Antibody variants against a DUF3572 protein

The target is a DUF3572 domain-containing protein from Hyphomicrobiales. Its site spans helices and adjoining loops, mixing nonpolar patches with charged residues.

Target sequence: MTKGPKNPQEVAEFVAIQALSFLASDPERLGLFLTESGIGPQTLRTAAADPKFLAGVLDFIVRDDATVKAFADASQLTPQAVANAREVLEPRWE

Starting antibody Fv: VH: QVQLVQSGAEVKKPGASVKVSCKASGYNFFVHGIHWVRQAPGQGLEWMGYIITSSGEAKYNEKFRGKATMTSDTSASTAYMELSSLRSDDTAVYYCARLEVLLEAFLYWGQGTTVTVSS VL: DIVMTQSPSTLSASVGDRVTITCKASQDVLKRLAWYQQKPGKAPKLLISDASTLLSGVPSRFSGSGSGTEFTLTISSLQPDDFATYFCQQTLELPLTFGQGTKLEIK

A model of the two together, with the target as the first chain:
Amino acid sequence: MTKGPKNPQEVAEFVAIQALSFLASDPERLGLFLTESGIGPQTLRTAAADPKFLAGVLDFIVRDDATVKAFADASQLTPQAVANAREVLEPRWE
Amino acid sequence: QVQLVQSGAEVKKPGASVKVSCKASGYNFFVHGIHWVRQAPGQGLEWMGYIITSSGEAKYNEKFRGKATMTSDTSASTAYMELSSLRSDDTAVYYCARLEVLLEAFLYWGQGTTVTVSS
Amino acid sequence: DIVMTQSPSTLSASVGDRVTITCKASQDVLKRLAWYQQKPGKAPKLLISDASTLLSGVPSRFSGSGSGTEFTLTISSLQPDDFATYFCQQTLELPLTFGQGTKLEIK
Repeated sequence: MTKGPKNPQEVAEFVAIQALSFLASDPERLGLFLTESGIGPQTLRTAAADPKFLAGVLDFIVRDDATVKAFADASQLTPQAVANAREVLEPRWE
Repeated sequence: QVQLVQSGAEVKKPGASVKVSCKASGYNFFVHGIHWVRQAPGQGLEWMGYIITSSGEAKYNEKFRGKATMTSDTSASTAYMELSSLRSDDTAVYYCARLEVLLEAFLYWGQGTTVTVSS
Repeated sequence: DIVMTQSPSTLSASVGDRVTITCKASQDVLKRLAWYQQKPGKAPKLLISDASTLLSGVPSRFSGSGSGTEFTLTISSLQPDDFATYFCQQTLELPLTFGQGTKLEIK
């Protein structure tokens, strides 16, 4: 399938990119996230290739219950599905 | 396929108002904000501001504060921009556009709405 | 506000020419710069993001370079379809700002 992800990693990346787009719908809020994450001078395209960065996007969104609910509802996901995507991207085990 | 389709050309007299629409399709309208860009005849592009479609909150370039009012109707997947107290120097083409986050640039644009203000 | 200044304002050239358009930012914008092409009566079309990244479907004769405060758009061998107005845009901070445009005309 050329559209939509097929495996758990691809699903999680798609969810995180949608979350990044949602965050960027307010450029000022995106700016706050980037400052907190310590991204440095790299472009968002380059940063988004790193699963750790994508997990950080989901972490930022889930901090606020209203925000995660709004995003999940709009994306037809549960908050648990968002949390599961985060775990796929950066499992907490080292 | 992502599309932004704008309302048709408008001819107005000074002092009137106009409301331009931008109907989105092919993507989740709630997830992406809509920006507005102006181009006066023979001039360059000016960014006017954006509407956060998920909340309905709008943010304006200071130059257009008080002139433009940006709103949205999520159920219709449509963004609006109203221009008030029209003057002849408001004559321009008005575009809606969607910022593409990974490109940090406007990939998708409406076709433009020509607003002509004349006596 | 970050002021974007393009040069030249108008450029006359012939098919086959190598063309370079310059965009200067009033302050450091890193690589957060886009280039657009606009033909009369049409919306702008994104050509390049991140100063140098060509969008899919944009001909390889287009290239972008630069960082910080100075950027260039180059067309290596001008084609008839390339006669248009070109705009740069900084994408670092609000308000988003465009260069005043460069009109590329047939000689």

Numbering is sequential along each chain. Nothing here was measured: all structures and effects on binding are a model's predictions. The starting design is the current lead until a variant replaces it.

What happens with heavy-chain V31L and Y50D together? V31 in CDR-H1 rests against target S21 and F22, while Y50 in CDR-H2 contacts target P27 and hydrogen-bonds to D26.

Prediction: The modelled interface deteriorates sharply, and the antibody cannot be placed reliably. Aspartate may repel target D26 and leucine may crowd the helix, but their effects cannot be separated.

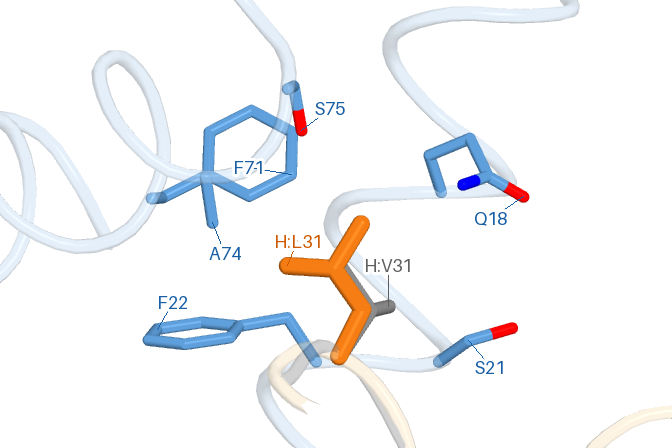
Heavy-chain V31L is overlaid on the earlier pose, with the old side chain gray, the new one orange and target residues, including S21 and F22, blue. Dashes in these pictures mark polar contacts in a single prediction; the text follows the consensus of the predictions, so the two can differ.

How does heavy-chain V101I fare? This CDR-H3 valine sits against target helix residues L20, S21 and A24.

Prediction: A large deterioration follows, leaving no dependable pose. Isoleucine adds just one carbon, which suggests a very snug fit.

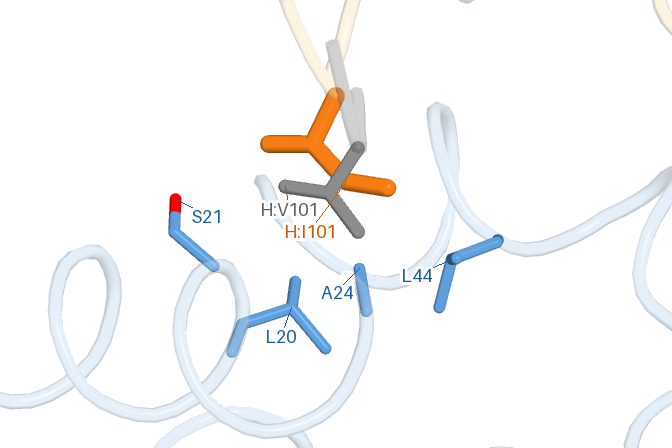
Heavy-chain V101I appears beside target L20, S21, A24 and L44.

What does heavy-chain I52N do? I52 in CDR-H2 leans on target D26.

Prediction: The modelled interface deteriorates greatly, and its geometry becomes uncertain. Although the neighbor is charged, isoleucine's shape and packing may matter more than a polar group would.

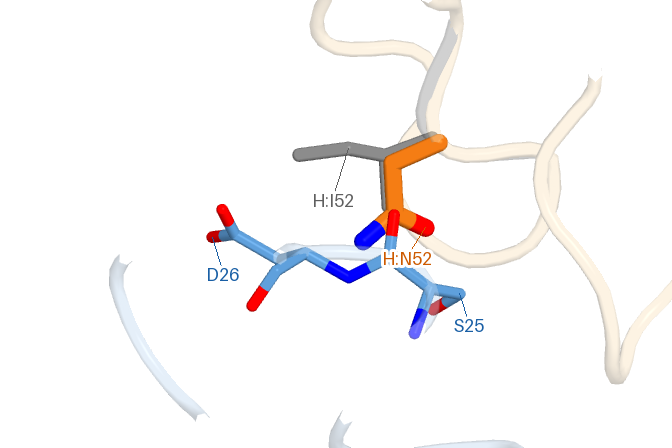
Heavy-chain I52N is overlaid on the earlier pose near target S25 and D26.

What comes of pairing light-chain R32K and D50S? R32 in CDR-L1 hydrogen-bonds to the backbone of target Q42. D50 in CDR-L2 touches target T43 and forms a salt bridge with R45.

Prediction: With this pair the modelled interface deteriorates severely, and no trustworthy pose emerges. Serine cannot form a salt bridge and lysine offers fewer hydrogen-bonding options than arginine, so either could contribute.

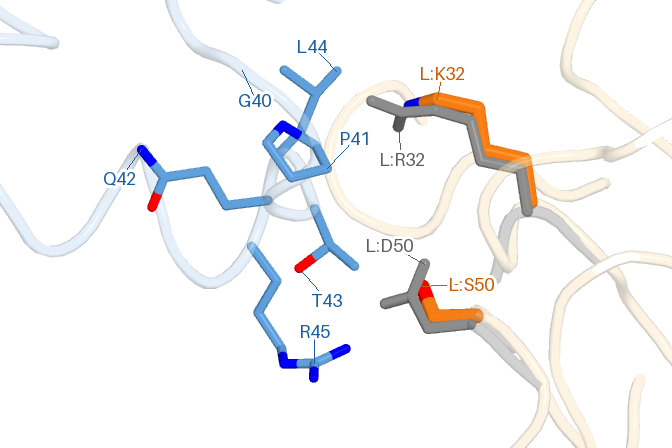
Light-chain R32K and D50S are overlaid on the earlier pose near target Q42, T43 and R45.

What about light-chain L96W? L96 in CDR-L3 makes no consistent target contact.

Prediction: The modelled interface improves, and this variant becomes the current lead. Tryptophan reaches target P27, although light-chain T53 loses its hydrogen bond to target R45. Aromatic rings pair well with proline, which probably accounts for the gain.

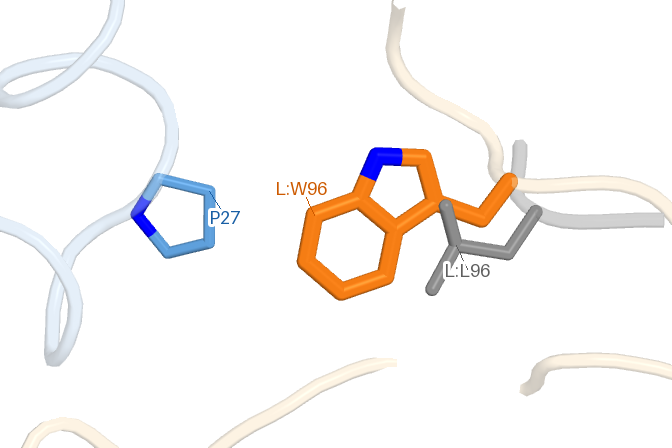
Light-chain L96W is shown with target P27.

What follows from heavy-chain G33R? G33 in CDR-H1 only grazes target S25.

Prediction: The modelled interface deteriorates steeply, with no reliable placement. A long, charged side chain probably cannot fit where glycine sits.

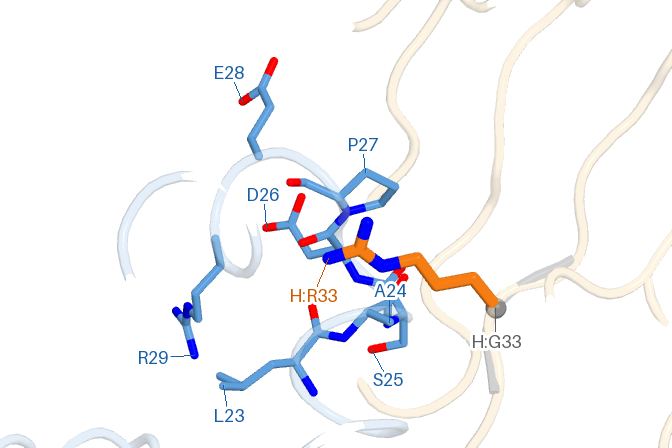
Heavy-chain G33R is overlaid on the earlier pose beside target L23 through R29.

How does the design respond to heavy-chain Y50F? The tyrosine lies against target D26 and P27 and hydrogen-bonds to D26.

Prediction: There is a large deterioration, and the pose is unresolved. Phenylalanine lacks only the hydroxyl, so the bond to D26 appears important.

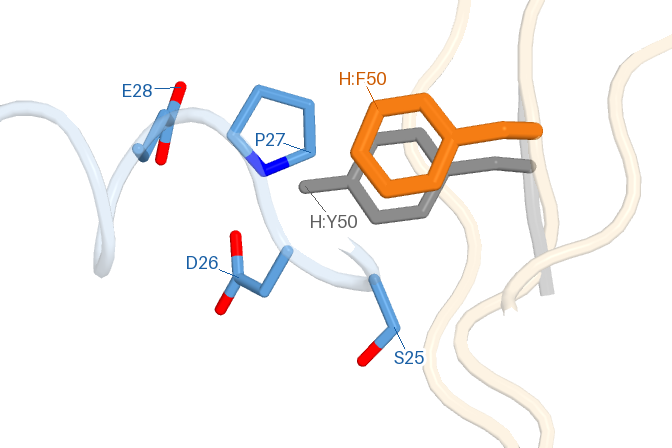
Heavy-chain Y50F appears with target S25, D26, P27 and E28.

What is the effect of heavy-chain V101M, at the valine touching target L20, S21 and A24?

Prediction: The modelled interface deteriorates drastically, without a credible pose. Methionine is flexible but, like isoleucine, larger than valine, again suggesting limited room.

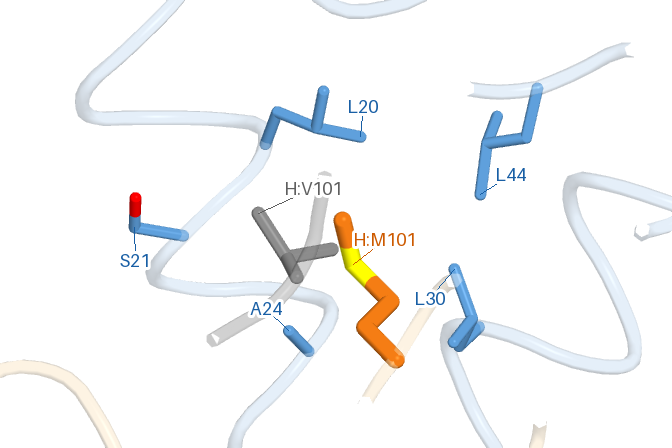
Heavy-chain V101M is shown among target L20, S21, A24, L30 and L44.

What if heavy-chain G33Y puts an aromatic ring where glycine brushes target S25?

Prediction: Severe deterioration results, and the antibody's position is uncertain. The ring probably obstructs close approach to the helix.

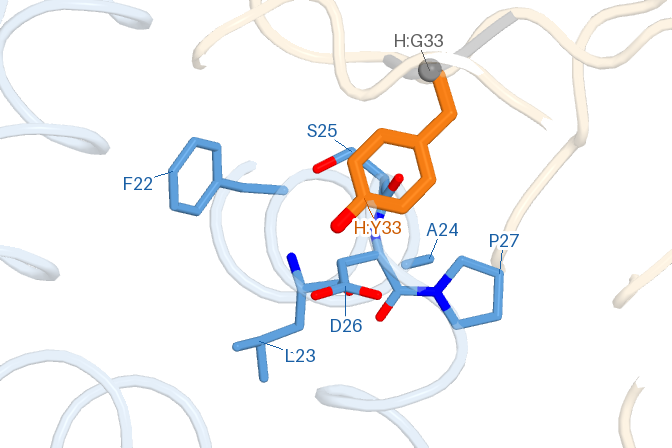
Heavy-chain G33Y is overlaid on the earlier pose beside target F22 through P27.

How does heavy-chain G33S fare, replacing the same glycine beside target S25?

Prediction: The modelled interface deteriorates, though less than with arginine or tyrosine. The pose shifts: serine and heavy-chain L99 meet target P27, heavy-chain I52 meets target S25, and heavy-chain K59 approaches the like-charged target R29. Heavy-chain N28 and F30 lose target A74, and heavy-chain V31 loses target S21. Even a small side chain seems to displace CDR-H1.

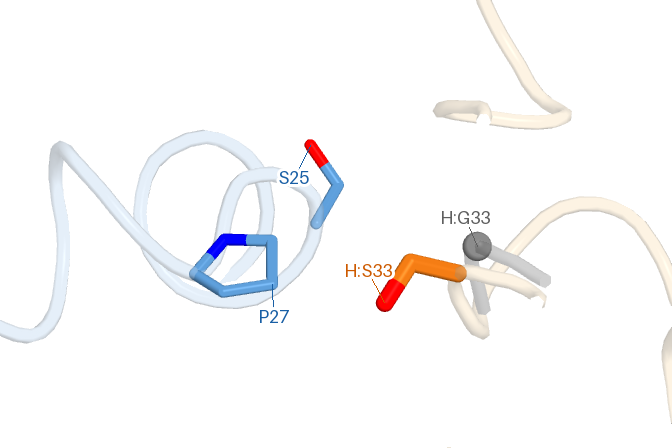
Heavy-chain G33S appears near target S25 and P27, with the old binder overlaid on the new pose.

What do heavy-chain E104L and light-chain K31S do together? E104 in CDR-H3 contacts target L44 and hydrogen-bonds to its backbone. K31 in CDR-L1 has no lasting target contact.

Prediction: Together they improve the modelled interface, and both enter the current lead. L104 gives up the hydrogen bond but stays against L44, while S31 remains unengaged. Leucine may suit this nonpolar neighbor better than a charge does, though neither substitution is tested alone.

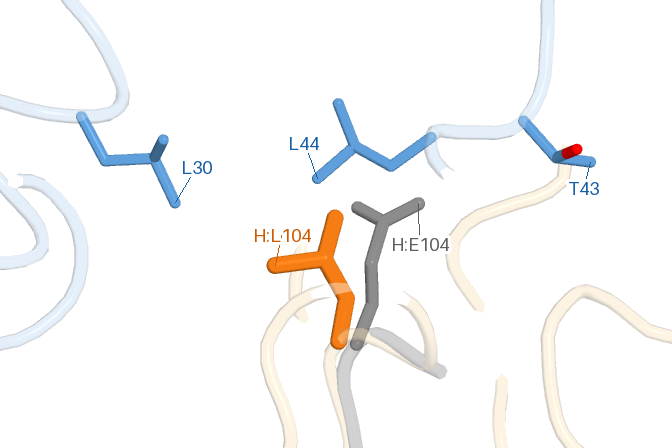
Heavy-chain E104L is shown with target L30, T43 and L44.

What happens when heavy-chain V101T accompanies light-chain W96F? The valine contacts target L20, S21 and A24, and the tryptophan contacts target P27.

Prediction: The modelled interface deteriorates greatly. Threonine keeps L20 and S21 and hydrogen-bonds to S21, but loses A24. Phenylalanine still meets P27, while heavy-chain K59 stops packing against target E28. Added polarity at a largely nonpolar patch, the smaller ring, or both could be responsible.

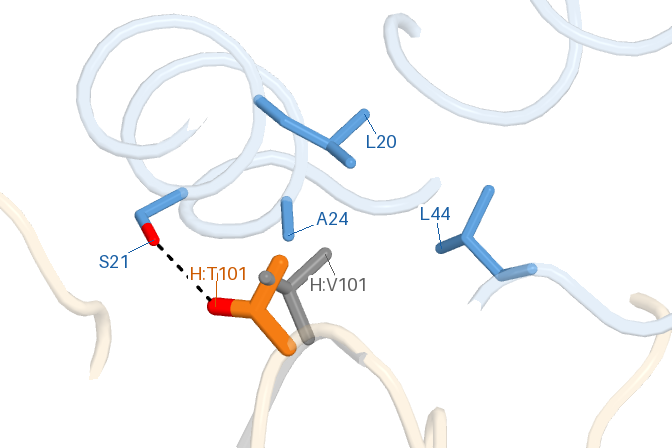
Heavy-chain V101T appears beside target L20, S21, A24 and L44.

What does light-chain L30N do? L30 in CDR-L1 makes only glancing contact with target G40.

Prediction: The modelled interface is essentially unchanged, and the current lead stays. Asparagine finds no steady partner, suggesting a peripheral position.

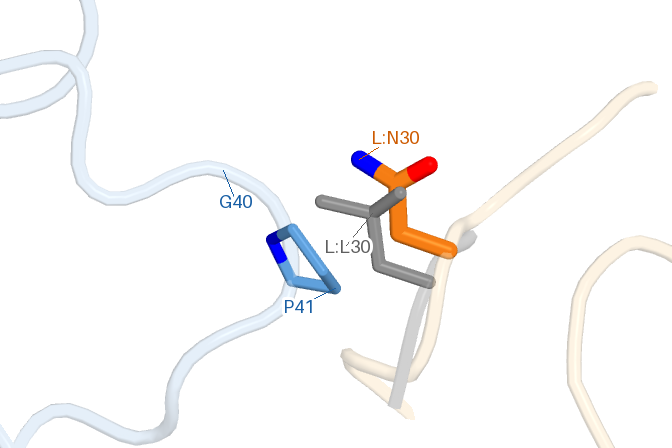
Light-chain L30N is shown near target G40 and P41.

What about heavy-chain G33L, a branched nonpolar side chain where glycine skims target S25?

Prediction: Here the modelled interface deteriorates sharply, with no dependable pose. Charged, aromatic, polar and aliphatic replacements all do worse, pointing to a need for space or for glycine's backbone flexibility.

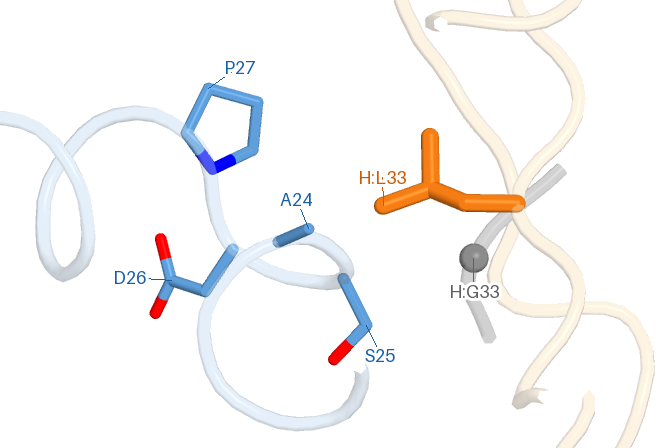
Heavy-chain G33L appears with target A24, S25, D26 and P27.

What follows from heavy-chain F30T? F30 in CDR-H1 rests on target A74.

Prediction: The modelled interface improves, and the substitution joins the current lead. Threonine keeps the contact and adds a hydrogen bond to the A74 backbone. Heavy-chain V31 and L102 also gain packing against target S75 and R45, respectively. The smaller, polar side chain may help the loop settle against exposed backbone.

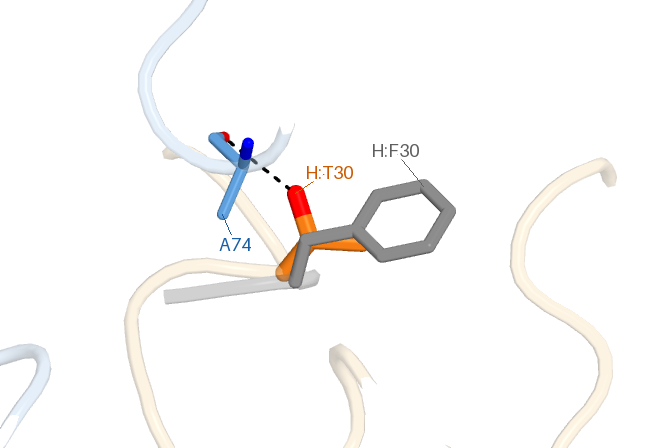
Heavy-chain F30T is shown with target A74.

How do heavy-chain V31K and G33Q fare together? V31 now touches target S21, F22 and S75, while G33 just grazes target S25.

Prediction: The pair brings a large deterioration and no reliable pose. Losing glycine could be enough, given the other variants there, so the effect of lysine is unknown.

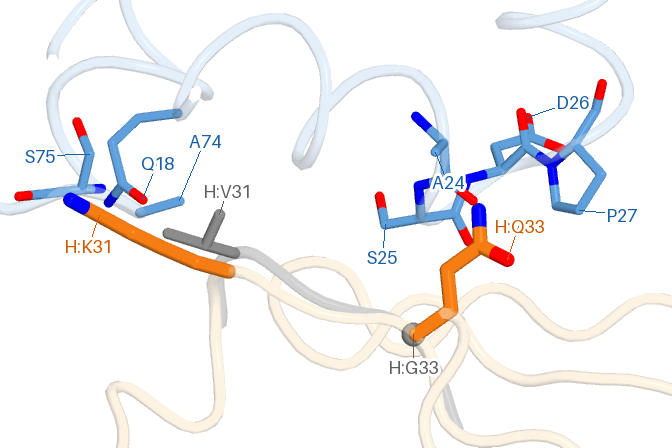
Heavy-chain V31K and G33Q are overlaid on the earlier pose near target residues including Q18, S25 and S75.

What comes of heavy-chain L103Y with light-chain R32S? L103 in CDR-H3 has no consistent target contact, and R32 now only brushes target L34, I39, G40 and Q42.

Prediction: The modelled interface holds about level, so neither substitution is kept. Tyrosine grazes target R45, serine makes no steady contact, and heavy-chain L104 gains contact with target L30. Both positions may matter little, or small effects may cancel.

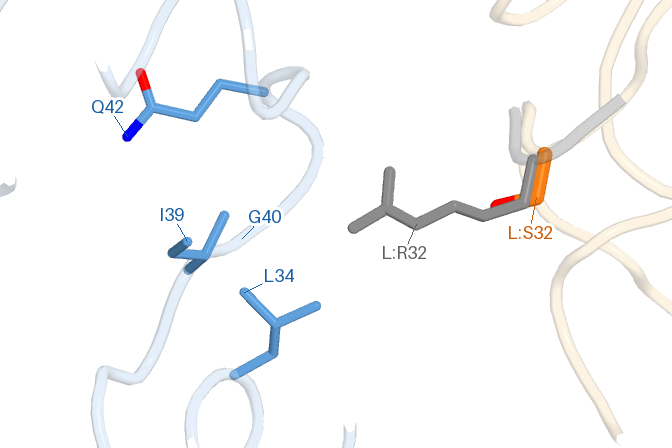
Light-chain R32S appears near target L34, I39, G40 and Q42.

The best design overall carries heavy-chain F30T and E104L with light-chain K31S and L96W. Its modelled interface is greatly improved over the start and is predicted with confidence.

Final sequence: VH: QVQLVQSGAEVKKPGASVKVSCKASGYNFTVHGIHWVRQAPGQGLEWMGYIITSSGEAKYNEKFRGKATMTSDTSASTAYMELSSLRSDDTAVYYCARLEVLLLAFLYWGQGTTVTVSS VL: DIVMTQSPSTLSASVGDRVTITCKASQDVLSRLAWYQQKPGKAPKLLISDASTLLSGVPSRFSGSGSGTEFTLTISSLQPDDFATYFCQQTLELPWTFGQGTKLEIK

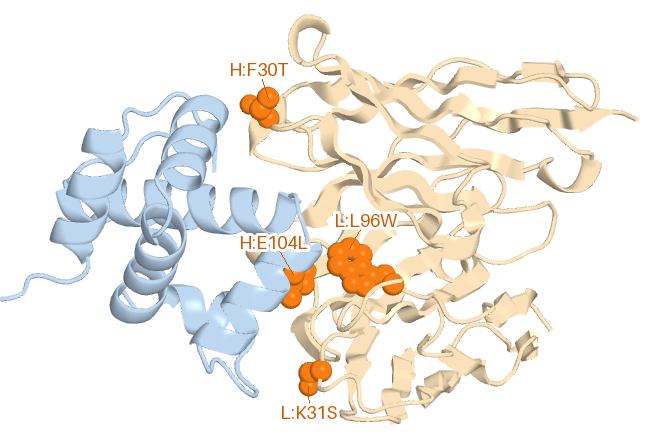
The final complex shows the target in pale blue and the binder in pale orange, with side chains that differ from the start as orange spheres.

Against this target, the predictions favor a close fit along the helix from I17 to S25. That means valine at heavy-chain 101 and glycine at heavy-chain 33, with heavy-chain V31 and L102 supplying further nonpolar contact. Around target D26, P27 and E28, they favor the hydroxyl of heavy-chain Y50, the packing of heavy-chain I52 and the large ring of light-chain W96. Heavy-chain K59 adds salt bridges there and light-chain L94 adds packing, though neither is varied.

At target A74, the predictions prefer hydrogen-bonding threonine to phenylalanine at heavy-chain 30, alongside heavy-chain N28. Leucine at heavy-chain 104 beside target L44 and aspartate at light-chain 50 beside target T43 also look suitable, but that evidence comes from paired substitutions. The predictions argue against adding a side chain at heavy-chain 33, enlarging heavy-chain V101, removing the hydroxyl of heavy-chain Y50 or trading heavy-chain I52 for asparagine.